Engineer: The target is maleylacetoacetate isomerase: MSATVARLIKPVLYGYYRSSCSWRVRIAFALKGIEYEQKPINLIKDGGQQLTDQFKAINPMQQVPAVSIDGITLSQSLAIIQYIEETRPEPRLLPADPMQRAHVRIICDIIASGIQPLQNLYVLQKIGEDKVQWAQHFINRGFQALEPVLKETAGKYCVGDEISMADICLVPQVYNADRFKVDMTQYPTIRRLNQTLVEIEAFKASHPSRQPDTPDDLRL

The starting binder is: MSLEDLDLTDEQRAFLEGNREERKAQAREDLEKDPKNEEARFLLAASFALEVYEDIMKKGGSEEAFRAYMDEEIEQRELDGLNTSGLERVLGR

Analyst: All structures and outcomes here are model predictions, untested by experiment.

Engineer: What happens with R28E and E73L in the binder?

Analyst: Predicted binding is far weaker, and no reliable complex emerges. Arg28, in helix 2, formed a salt bridge with target Asp216. Glu73, in helix 4, hydrogen-bonded to target Tyr17 and paired with Arg18. Reversing one charge and erasing the other could both hurt, so neither takes the blame alone.

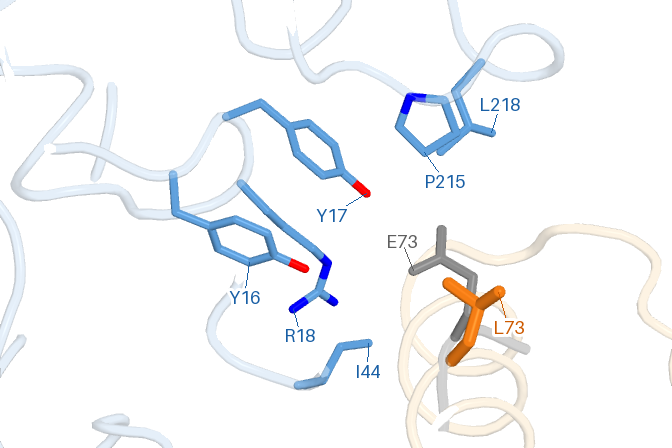
E73L near target Tyr17 and Arg18, with the old side chain gray, the new one orange and target residues blue. Here and below, any dashes link polar atoms that lie close in one sampled model; some don't hold up in repeat predictions, and the text doesn't count them.

Engineer: How about I56G with Y69T?

Analyst: The variant scores about level with the incumbent, still the starting design. In helix 4, Thr69 loses the tyrosine's hydrogen bond to target Asn42 but still rests against Ile44 and Lys45. Ile56, in helix 3, only grazed the target, and binder Lys59 gains a salt bridge to target Asp46, which may compensate. Neither edit is kept.

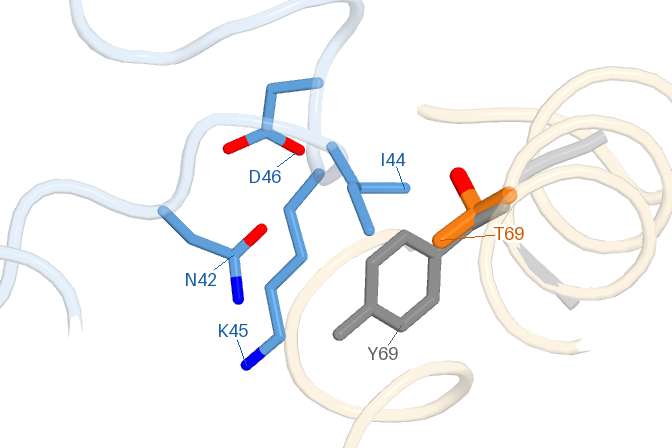
Y69T beside target Asn42, Ile44 and Lys45.

Engineer: And R28V, E72D, Q76G and L82F together?

Analyst: That is expected to be a weaker binder. Phe82, in a loop, spreads across target residues including Tyr17, Tyr175 and Leu218. But Val28 cannot pair with target Asp216, Gly76 loses the hydrogen bond to Arg179, and both Gly76 and Asp72 hardly reach Ile44. These losses may outweigh the added packing.

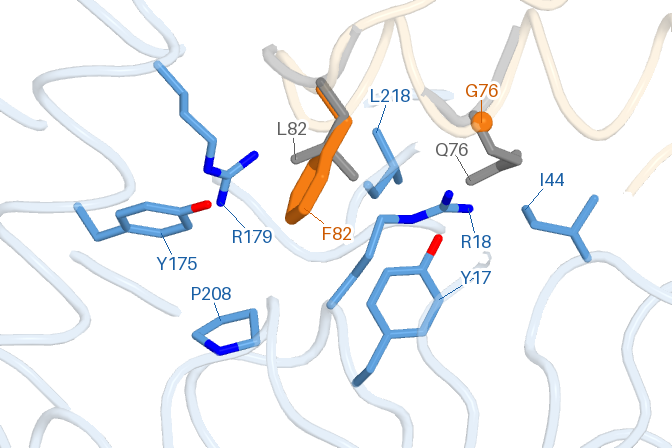
L82F and Q76G near target Tyr17, Arg18, Ile44 and Arg179, with the old binder laid onto the new pose.

Engineer: What about E73L with E88Q?

Analyst: It scores far below the incumbent. Leu73 merely brushes target Ile44, losing the bonds to Tyr17 and Arg18. Position 88, in helix 5, has no lasting target contact either way, so losing the carboxylate at 73 is the likelier cause.

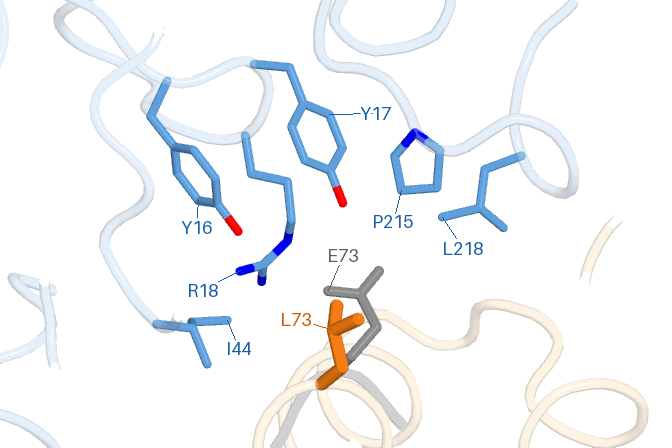
E73L among target Tyr17, Arg18 and Ile44.

Engineer: Suppose we combine L44R, K59N, R77M and L79E.

Analyst: The variant is predicted to bind much more weakly, with no dependable pose. Binder Leu44, in helix 3, lay against target Asp216 and Asp217, while Arg77, in helix 4, paired with Asp217 and rested on Leu218. Methionine cannot make that salt bridge. Binder Lys59 and Leu79 had only glancing contacts, but the four effects cannot be separated.

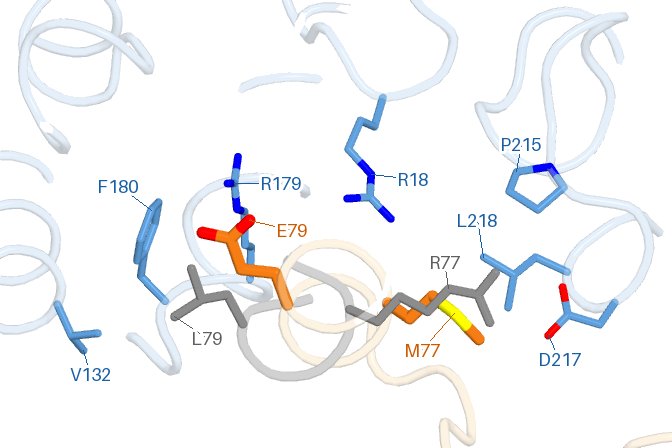
L79E and R77M near target Phe180, Asp217 and Leu218, with the variant laid onto the earlier pose.

Engineer: What does Q76E do alone?

Analyst: Predicted binding is essentially unchanged, and the incumbent stays. This helix 4 residue still leans on target Ile44 and trades a hydrogen bond to Arg179 for a backbone one with Arg18. An acid should suit those arginines, but no salt bridge forms in this model.

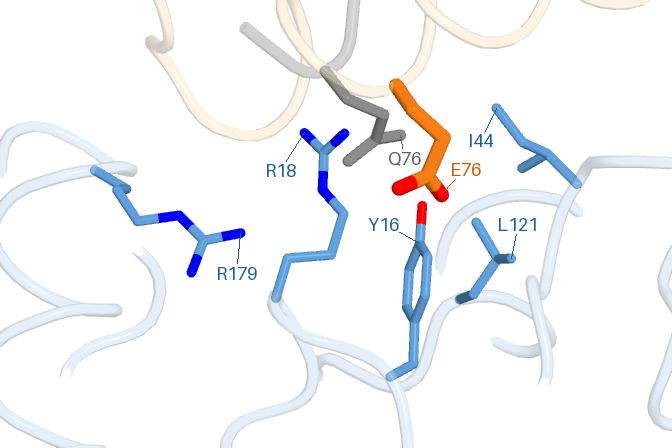
Q76E near target Arg18, Ile44 and Arg179.

Engineer: And R77V alone?

Analyst: It is far inferior by the score, and the binder has no convincing placement. Despite lying near the like charge of target Arg18, Arg77 paired with Asp217 and packed against Leu218. Short, neutral valine probably lacks both the charge and the reach.

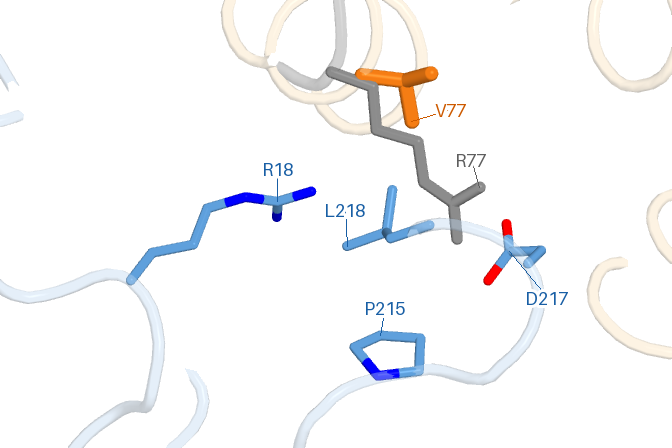
R77V near target Arg18, Asp217 and Leu218.

Engineer: What comes of V52A with Q76E?

Analyst: Predicted binding is stronger, and this becomes the incumbent. Glu76 now forms a salt bridge with target Arg179, and binder Leu79 settles against the same arginine. Position 52, in helix 3, only skims target Lys45 before and after. Since Q76E alone made little difference, the smaller alanine may let the helices seat differently, though that is an inference.

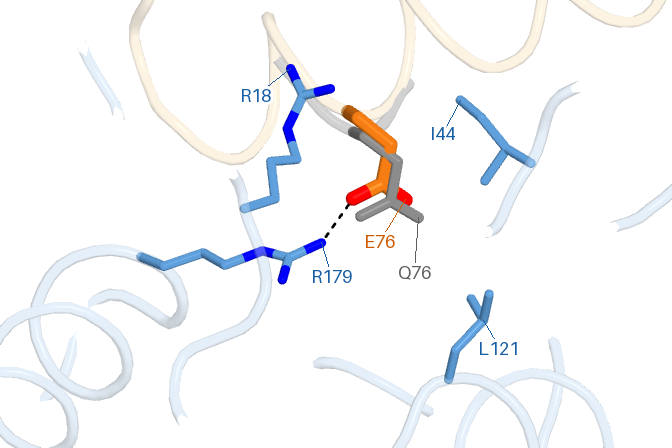
Q76E with target Arg18, Ile44 and Arg179.

Engineer: From there, what about Y69Q, E76R, L79E and N83I?

Analyst: Expect a much weaker binder, with no trustworthy complex. Arg76 replaces the partner of target Arg179 with a like charge. Glu79 takes the place of a leucine that packed against target Arg179 and Phe180, and Gln69 removes the ring lying on Ile44 and Lys45. Loop residue Asn83 scarcely met the target. Repulsion is plausible, but no edit is isolated.

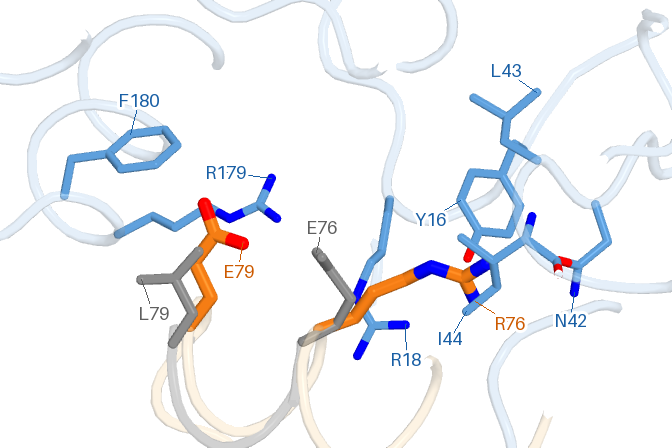
L79E and E76R near target Arg18, Arg179 and Phe180, with the variant laid onto the earlier pose.

Engineer: How do A52I and E73L fare?

Analyst: They score far below the incumbent. The binder shifts, neither new residue keeps a stable target contact, and binder Arg41 loses its hydrogen bond to target Asp217. New contacts with target Leu220 and Arg210 evidently do not compensate. Bulk at 52 may contribute, but every variant with Leu73 has fallen sharply.

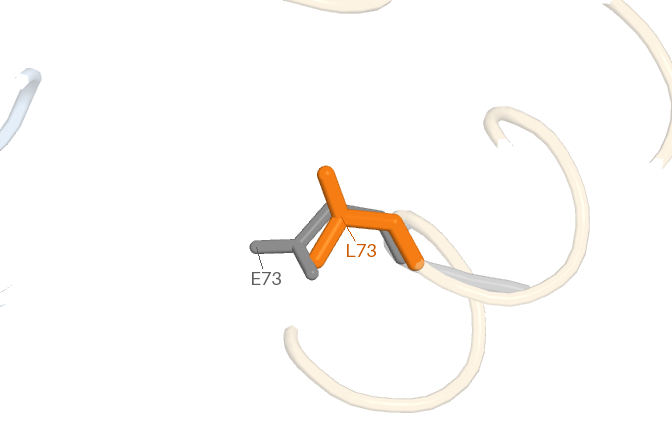
E73L, with the old binder laid onto the new pose and no target residue close enough to draw.

Engineer: What about L87I?

Analyst: It is superior by the score and becomes the incumbent. The contacts don't explain why: this helix 5 position has no consistent target contact, and binder Arg28 even loses its salt bridge to target Asp216. Packing within the binder is one possibility.

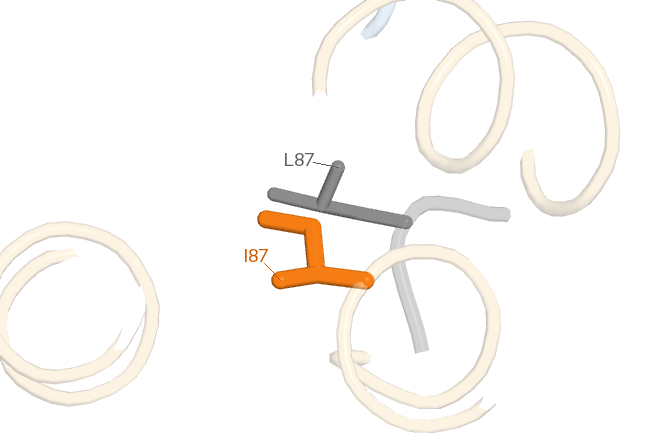
L87I, with no target residue close enough to draw.

Engineer: And K36D?

Analyst: That variant is predicted to bind more weakly. Neither side chain at this loop position engages the target, and binder Asp55 actually gains packing on target Lys45, so the contacts leave the drop unexplained.

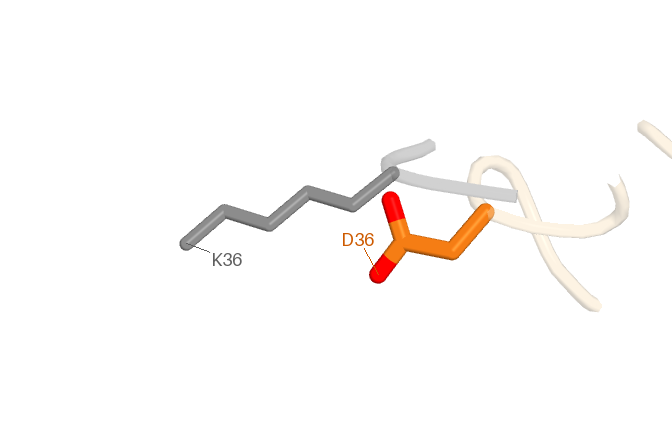
K36D, with no target residue close enough to draw.

Engineer: What does D80S change?

Analyst: Predicted binding is weaker. Asp80, in helix 4, formed salt bridges with both target Arg18 and Arg179. Serine makes neither, and binder Leu79 also slips off Arg179. These arginines appear to need a negative charge here.

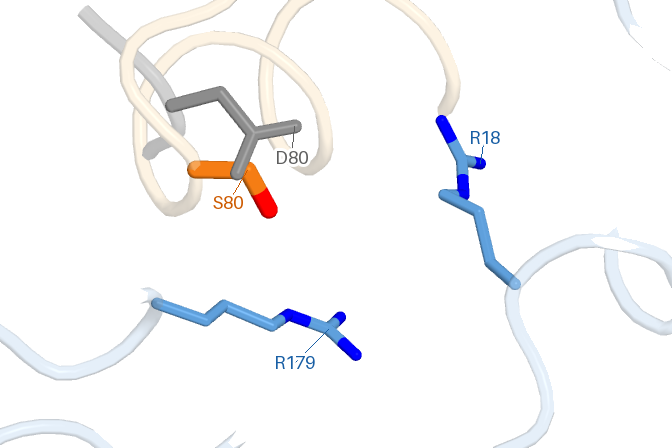
D80S beside target Arg18 and Arg179.

Engineer: How about R28K with R41T?

Analyst: The score hardly moves, so neither is kept. Lys28 pairs with target Asp216, whereas the incumbent's arginine lay against Arg219. In helix 3, Thr41 loses the hydrogen bond to the backbone of target Asp217, and binder Leu44 and Ala45 lose some packing. The gains and losses may cancel.

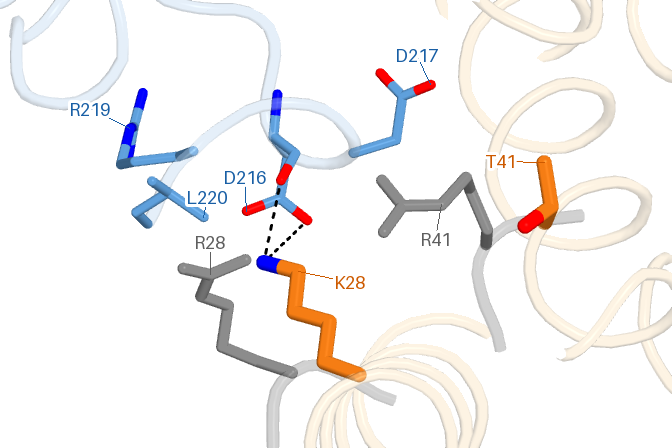
R28K and R41T near target Asp216, Asp217 and Arg219.

Engineer: And E72D with E76F?

Analyst: It scores about the same, and the incumbent stands. Asp72 preserves the packing on target Ile44. Phe76 gives up the incumbent's salt bridges to target Arg18 and Arg179 but lies against Arg18 and Ile44, so aromatic packing may substitute for charge here.

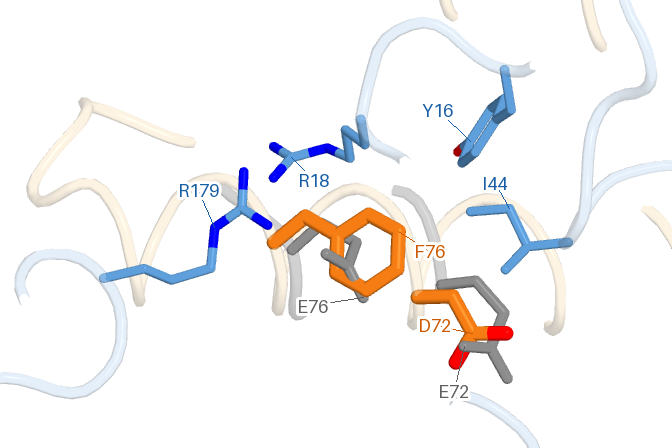
E76F and E72D near target Arg18, Ile44 and Arg179.

Engineer: What about S2D, I56T, L82A and N83S?

Analyst: The variant is expected to be a stronger binder and becomes the incumbent. Thr56 gives up packing on target Lys45, Ala82 grazes Leu218 as leucine did, and loop positions 2 and 83 stay clear. Binder Arg28 leaves target Arg219 and regains its salt bridge with Asp216. That might help, but no single edit can be credited.

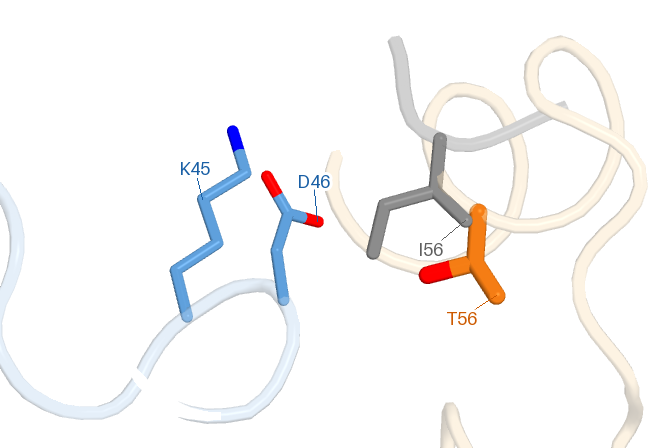
I56T near target Lys45 and Asp46.

Engineer: Which design is best overall?

Analyst: That one, carrying S2D, V52A, I56T, Q76E, L82A, N83S and L87I. It scores far above the start, with a confidently predicted interface: MDLEDLDLTDEQRAFLEGNREERKAQAREDLEKDPKNEEARFLLAASFALEAYEDTMKKGGSEEAFRAYMDEEIEERELDGASTSGIERVLGR

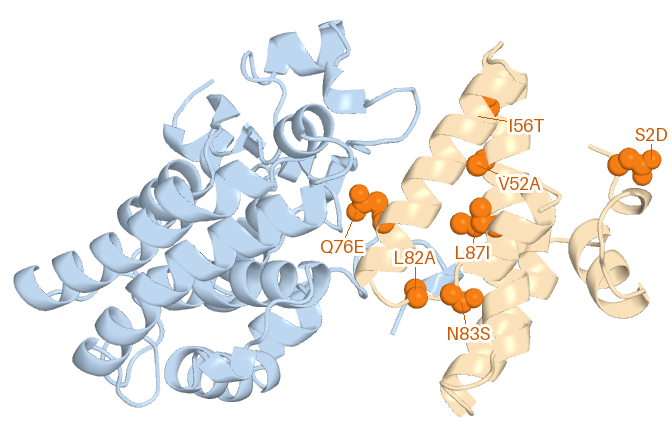
The final complex, with the target pale blue, the binder pale orange and side chains that differ from the start as orange spheres.

Engineer: So what does this target want from a binder?

Analyst: The predictions favor matched charges along helix 4: Glu73 facing target Arg18, Asp80 facing Arg18 and Arg179, and a long, positive Arg77 reaching Asp217 and Leu218. Glu76 also pairs with both target arginines, although glutamine and phenylalanine appear tolerable there.

Around that core, the best model sets binder Lys24 and Arg28 against target Asp216, and lysine may serve at 28. Binder Leu44, Ala45 and Phe48 pack along target Pro215 to Asp217, Tyr69 and Glu72 cover Ile44, and Leu79 lies on Arg179 and Phe180. Several of these were never changed alone, so their importance is less certain.

The predictions argue most clearly against stripping the charge from binder positions 73, 77 or 80. Reversing it at 28 or 76, or putting an acid at 79, looks risky too, though those edits came only alongside others.